Fitting a Minibinder to a FlgN Family Protein

A methionine, with its flexible, nonpolar side chain, lay near the middle of a largely helical site on the target, a FlgN family protein from Thermotogales. A 63-residue minibinder was modelled against this site. Every structure and binding outcome described here came from computation, and none was measured.

Target sequence: MLKENLKKQITVLDEMIQAFKGLEGSVVSKNLEQISQYAVTIEEKSLELLKIEEEREKILNEYKVKTVREYLEKDDTPEKPEIAFLSAEIVEKLNELTIVMDGIRQIIEFENQYAGLLNNLIKGVQAPTYNFSKNSQSSQEKNYAKNYTQMESQSRYDKLK

Starting binder sequence: MLKRKLLALKLQLFQVKVKIKAVKIIISITGDPNYKEKLKALKKEEKRLEKEIKKAEKEIEKE

A model of the two together, with the target as the first chain:
Amino acid sequence: MLKENLKKQITVLDEMIQAFKGLEGSVVSKNLEQISQYAVTIEEKSLELLKIEEEREKILNEYKVKTVREYLEKDDTPEKPEIAFLSAEIVEKLNELTIVMDGIRQIIEFENQYAGLLNNLIKGVQAPTYNFSKNSQSSQEKNYAKNYTQMESQSRYDKLK
Amino acid sequence: MLKRKLLALKLQLFQVKVKIKAVKIIISITGDPNYKEKLKALKKEEKRLEKEIKKAEKEIEKE
């Protein structure tokens, strides 16, 4: 029961990591539809994680413990080495998930900073001595702004929250 | 510029909610009190982001 619960957790975490990697790729490519699709997948996997956690709480309550660590300390069963291994694997996958999420956050923060730098450069070029073609640089800024505006106006993004 | 800030905030809130679930799983496995403190910090960050999102939404409505 506990071993099978931990194996299910690993499977869902692997799926969630892959969905976040897909989300990362969608953010890089600025594909708003794929961003929404991966966000929906991640929410579905989050609901699966909640069910697995609720099941684990019931299993641990039957053993009169609160955590897997307490289970491993209380009983000396043949399954103990595998349960300890699965527990360590889950923690490692949760750390991997955090790394992927931090990567996505850094990409979005870079794009926000880059857009700000371009805007300041455009204002400086409009100062007295030079008149660069505003359309080529403004077109890049407009494309970024249009993509974000399109995401915000689509009700699908609000649905994901 | 304000609309991109709102999108970034919403994505950050989405990720914080996933991190909260992840930390709860780690606590259920390890019982480590350091993760209980991390959970409190994440819940505080969740509330901060919710407030910033509401503020940004009001600013967009004025524009």

The binder's first helix covered that methionine, target M101, with Q15, V18 and K19. To one side, binder L11 met target I108, and binder F14 lay against target F20, A39 and I42. To the other, binder I25 and I26 shared target L94, while binder S28 and I29 made backbone hydrogen bonds with target V68 and R69. Each variant was built on the best design so far, called the template, and compared with it.

Together, the Q15R and I29Y swaps were predicted to be neutral for affinity and were not kept. Binder R15 still touched target M101 but lost the hydrogen bond to its backbone and approached the like charge of target R105. The larger Y29 reached target L6 and V91 and hydrogen-bonded to target Q9 and R56. Gains and losses may have cancelled.

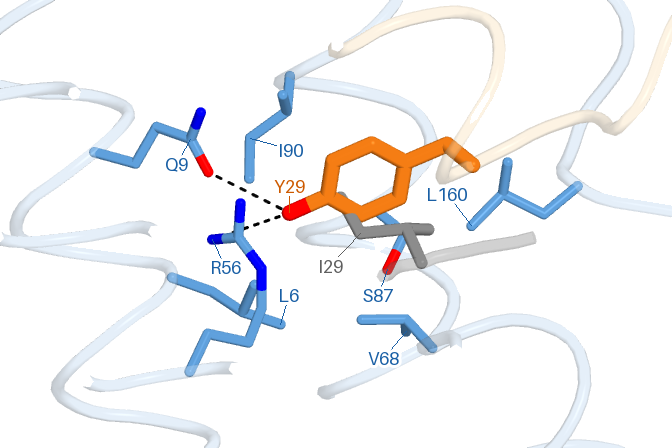
Binder I29Y is shown near target L6, Q9, R56 and I90, with the old side chain gray, the new one orange and target residues blue. The close-ups each come from a single predicted structure, whose polar contacts are dashed; some don't hold up in repeat predictions, and the text doesn't count them.

The A8K, K10Q form was predicted to grip the target less tightly and was dropped. Binder A8 had grazed target I108 and N112, whereas lysine only brushed target E109, and position 10 had no lasting contact in either form. The binder shifted and its F14 left target A39 and I42, a loss of nonpolar packing that may explain the decline.

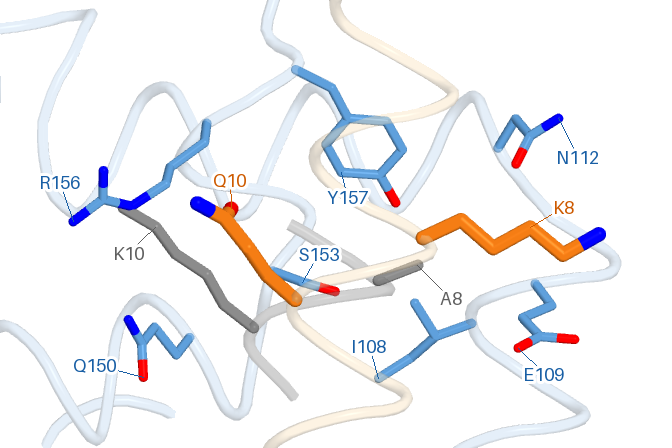
Binder K10Q and A8K are shown with target I108, E109 and N112.

Introduced into the template, Q15N and G31E were a predicted setback for binding. The shorter N15 preserved glutamine's contacts with target M101. In the binder's loop, E31 settled against target T67 but near the like charge of target E70, and binder S28 lost its hydrogen bonds to target R56 and V68. The loop swap was thus a plausible, unproven cause, and neither swap was retained.

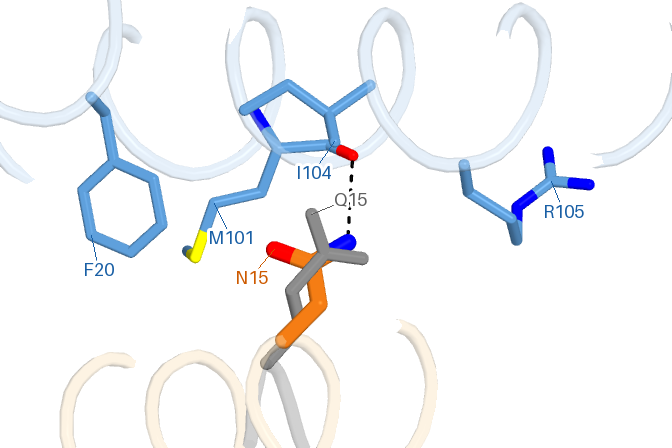
Binder Q15N is shown among target F20, M101, I104 and R105.

The L7E and A8K swaps reduced predicted affinity and were discarded. Binder position 7 moved from target Y148 to I122, placing a charge beside a nonpolar side chain, and K8 found no stable partner. As the helix shifted, binder Q15 lost its hydrogen bond to target M101. Both variants containing A8K fared worse, although neither tested it alone.

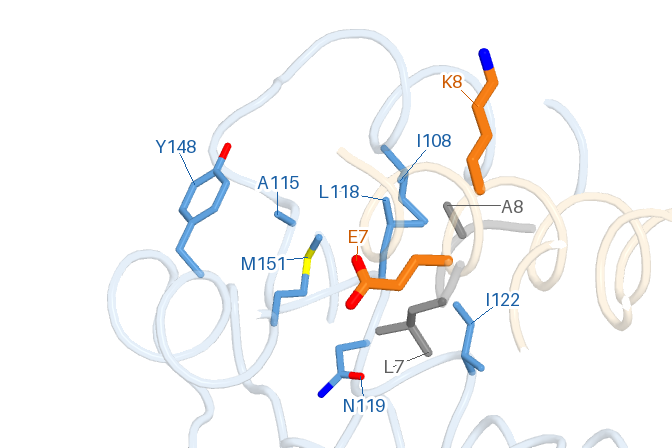
Binder L7E and A8K are shown with target I108, I122 and Y148.

The Q15Y, I29L form was expected to hold the target less tightly, so the template stood. Binder Y15 spread over target M101, D102 and R105, hydrogen-bonding to D102 in place of the M101 backbone. Binder L29 kept target V68 and I90 but lost S87. The binder sat in a different pose, suggesting that the new shapes did not suit the original one.

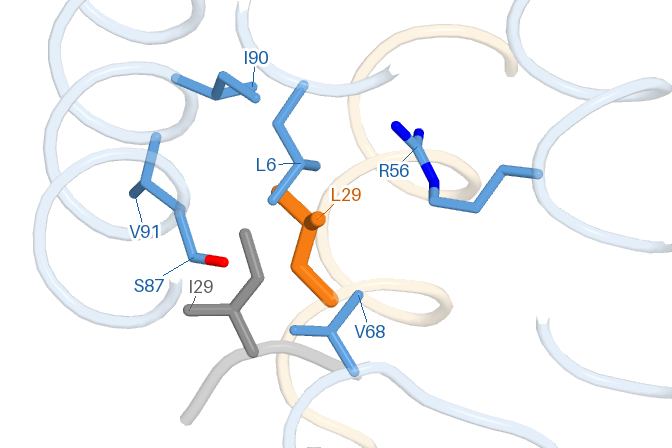
Binder I29L is shown near target V68, S87 and I90.

K3H with Q15G was a large setback for predicted binding and was rejected. Neither residue at binder position 3 engaged the target steadily. Binder G15 lost the hydrogen bond and nearly all contact with target M101, and binder F14 left target A39 and I42. Glycine has no side chain and tends to destabilize helices, making it the likelier cause.

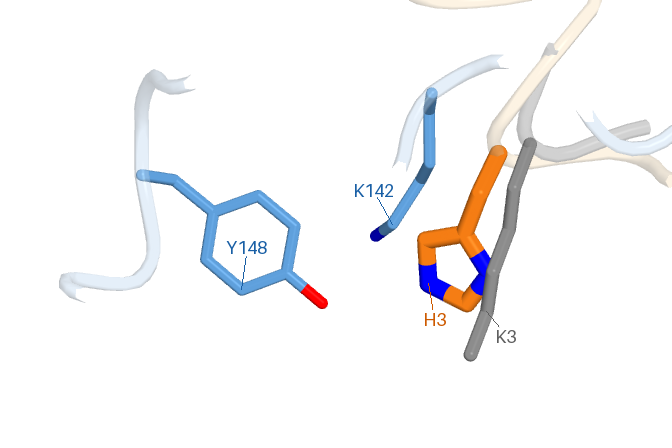
Binder K3H is shown with target K142 and Y148, with the old binder superimposed on the new pose.

The L13P and I26L swaps left predicted affinity about the same and were not adopted. Binder L26 retained target L94 and added V91, while position 13 stayed out of the interface. Proline usually disturbs a helix, and the contacts did not explain why it was tolerated.

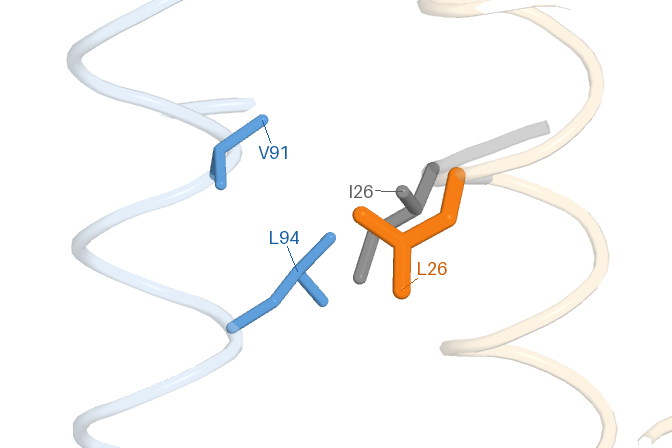
Binder I26L is shown beside target V91 and L94.

The K24Y, I25Q, S28N form was predicted to grip far less tightly and was set aside. It could not be placed reliably on the target, so its contacts were unknown. In the template, binder K24 had grazed target E53, I25 had rested against target Q9, L49 and L94, and S28 had hydrogen-bonded to target R56 and V68. Disturbing this packing and bonding together may have unseated the helix.

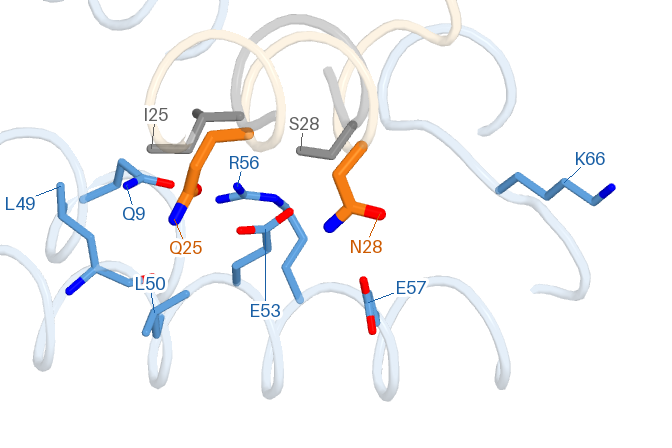
Binder I25Q and S28N are shown near target Q9, L49, E53 and R56, with the variant superimposed on the template's pose.

Introduced together, A8S, Q15I and I27L were a predicted improvement for binding, and this variant became the template. The small hydroxyl side chain of binder S8 formed a hydrogen bond with target N112. Binder I15 gave up the bond to the target M101 backbone but packed against both M101 and I104, a natural setting for a nonpolar residue. Binder position 27 still only skimmed target T67. The contacts pointed to the first two swaps without separating them.

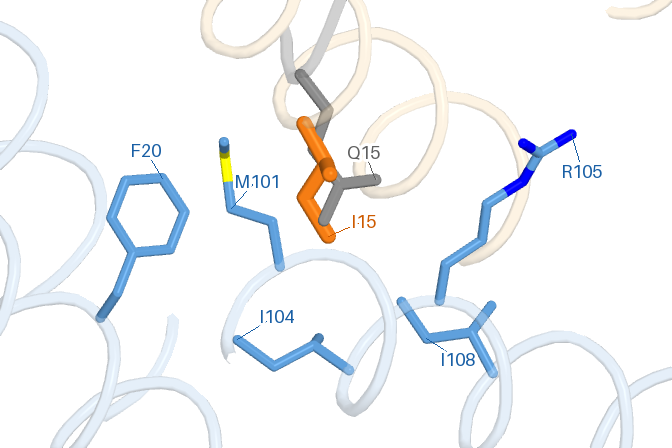
Binder Q15I is shown among target F20, M101, I104 and I108.

The A22V and A41D swaps enhanced predicted affinity, and both were carried forward. Binder A22 had scarcely reached target L94, whereas valine packed against target L94 and L97. Position 41, on the binder's second helix, had no persistent target contact. Valine's extra methyl groups probably filled spare space beside the leucines, though that swap was not tested alone.

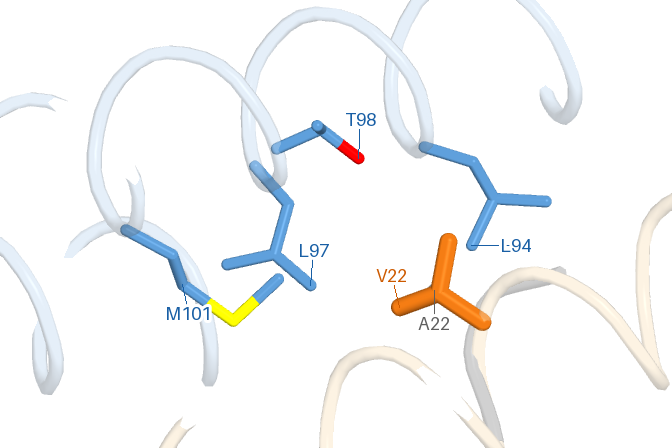
Binder A22V is shown with target L94, L97, T98 and M101.

The L11V, I15L form was computed to grip less tightly and was not kept. The shorter binder V11 still met target I108, while L15 stayed on target M101 but exchanged I104 for R105. Reduced reach at position 11 or altered branching at 15 could have been responsible, since similarly nonpolar residues need not fit the same space.

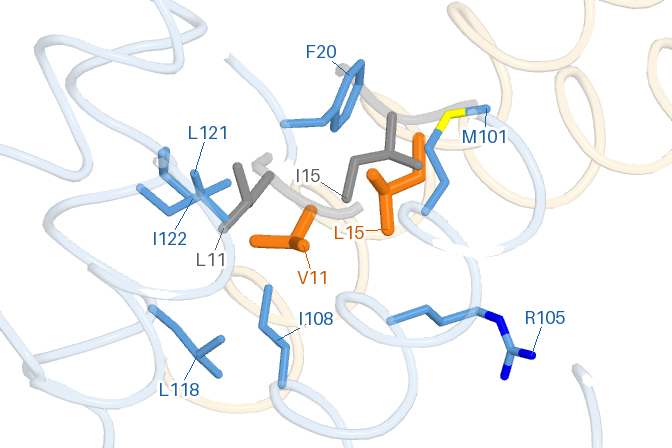
Binder I15L and L11V are shown with target F20, M101, R105 and I108.

K17R, K21I and T30N amounted to a neutral change for predicted binding, leaving the template as it was. Binder I21 added target L49 and L50 to lysine's contact with S46, N30 gained a backbone hydrogen bond with target R69, and R17 had no regular partner. Here, added contacts brought no evident benefit.

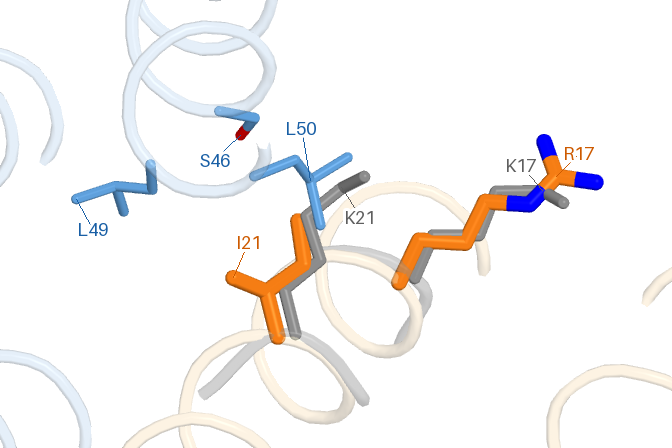
Binder K21I and K17R are shown with target S46, L49 and L50.

The K19E and L27A swaps were neutral with respect to predicted affinity and were not retained. Binder K19 had formed a salt bridge with target D102 while lying near the positive R105. Glutamate reversed this, pairing with R105 beside the negative D102, and still lay against target M101. Either charge apparently met both attraction and repulsion. Binder A27 lost only a faint contact with target T67.

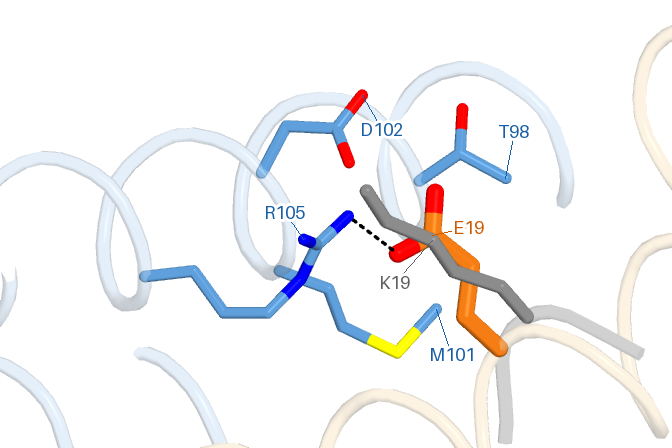
Binder K19E is shown near target M101, D102 and R105.

The F14L, K17R form was predicted to grip the target more tightly and became the template. Binder L14 kept target A39 and I42 but no longer touched E43, while R17 remained without a steady contact. As the pose shifted, binder L11 gained target I35 and binder I25 regained target Q9. The smaller leucine may have let the helix settle better, although a contribution from arginine could not be excluded.

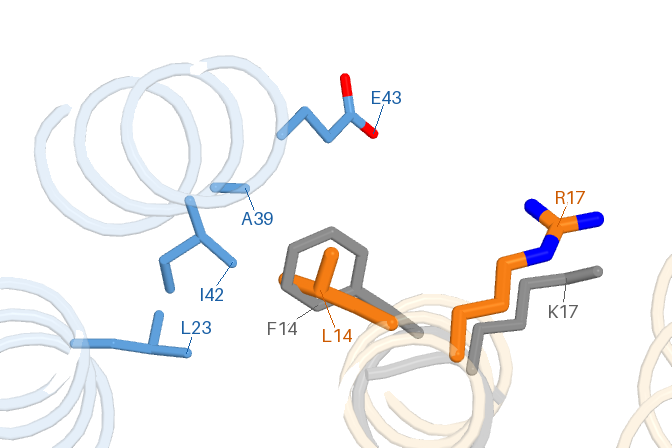
Binder F14L and K17R are shown with target L23, A39, I42 and E43.

Introduced into this template, T30N and K44A made little predicted difference to binding and were left out. Binder N30 only brushed target T67 and R69, much as threonine had brushed R69, and position 44 stayed clear of the interface. Binder I29 traded packing against target V68 for a backbone hydrogen bond with it, apparently an even exchange.

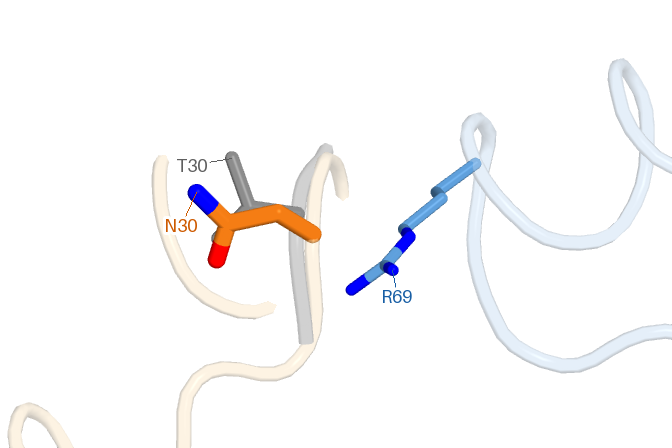
Binder T30N is shown beside target R69.

The I25T and K36E swaps left computed affinity essentially unchanged and were not carried forward. Binder T25 lost target L49 but kept L94 and hydrogen-bonded to target Q9 and E53, while position 36 had no lasting contact. Because this pocket has both polar and nonpolar walls, the new bonds may have offset the lost packing.

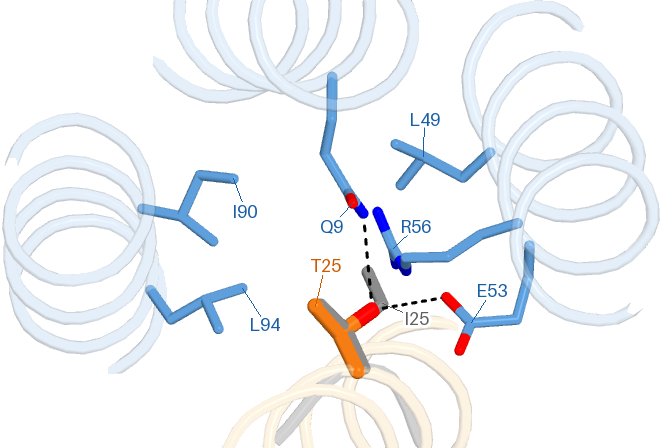
Binder I25T is shown among target Q9, L49, E53 and L94.

The I26V, T30N form was expected to grip about as tightly, and the template stayed. The shorter binder V26 nearly lost touch with target L94, and N30 again made only glancing contacts. Binder I29 left target I90 but gained a backbone bond with target V68, which may have compensated.

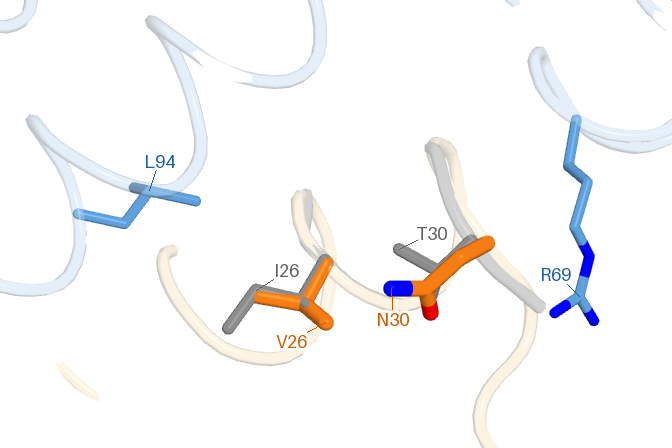
Binder T30N and I26V are shown with target R69 and L94.

K21I with K40R was a neutral change for modelled binding and was not adopted. Binder I21 again reached beyond target S46 to L49 and L50, while position 40 did not engage the target. Binder I25 lost L49, however, so the packing may have been mostly redistributed.

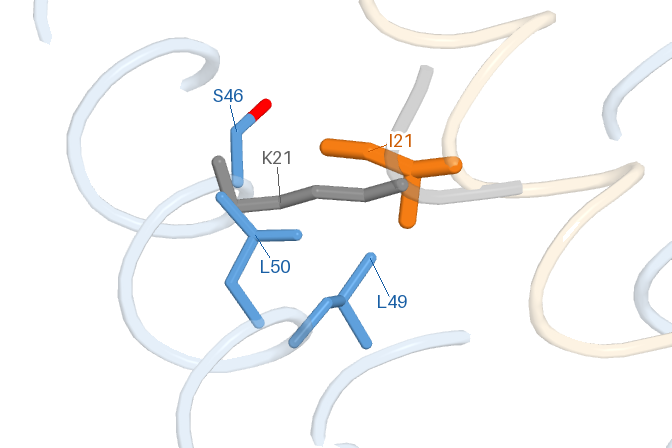
Binder K21I is shown near target S46, L49 and L50.

The S8T, L11S and I25V swaps sharply reduced predicted affinity and were rejected. Binder T8 touched target N112 without serine's hydrogen bond. Binder L11 had nestled among target L23, I35 and I108, whereas the small, polar S11 only grazed I108. Binder V25 kept target Q9 and L94 but lost L49. Since that contact had been lost in neutral variants too, the emptied nonpolar patch at position 11 was a stronger suspect.

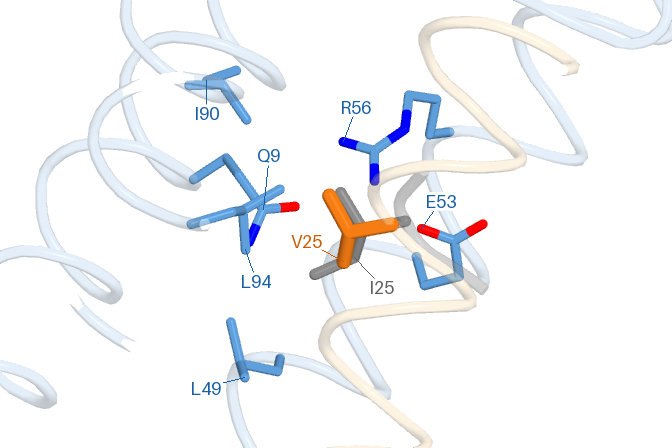
Binder I25V is shown among target Q9, L49, E53 and L94.

The best design therefore carried A8S, F14L, Q15I, K17R, A22V, I27L and A41D. It was predicted to bind far better than the starting binder, with a confidently modelled interface.

Final binder sequence: MLKRKLLSLKLQLLIVRVKIKVVKIILSITGDPNYKEKLKDLKKEEKRLEKEIKKAEKEIEKE

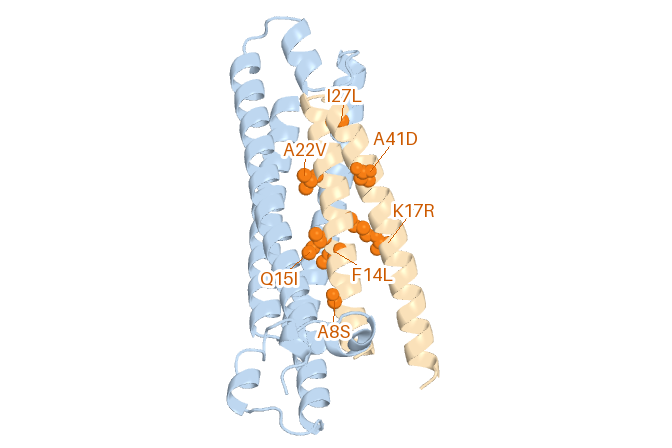
The whole final complex is shown with the target pale blue, the binder pale orange and the side chains that differ from the start as orange spheres.

The predictions favored a binder helix with a closely fitted nonpolar face: L11 against target L23, I35 and I108; L14 against target A39 and I42; I15 and V18 around target M101; V22 against target L94 and L97; and I25, I26 and I29 along the patch containing target L94 and I90. Small polar residues flanked this face, with binder S8 bonding to target N112 and binder S28 to target E53 and R56, beside backbone bonds to the target loop's neighbors V68 and R69. Binder position 19 accepted either charge, 21 accepted lysine or isoleucine, and 25 tolerated threonine.

Although swaps were always tested in groups, the predictions argued against lysine at binder position 8, smaller side chains at 11, an acidic residue near target E70, and disturbing positions 24, 25 and 28 together. At position 15, over the target's methionine, they favored isoleucine and most strongly disfavored glycine.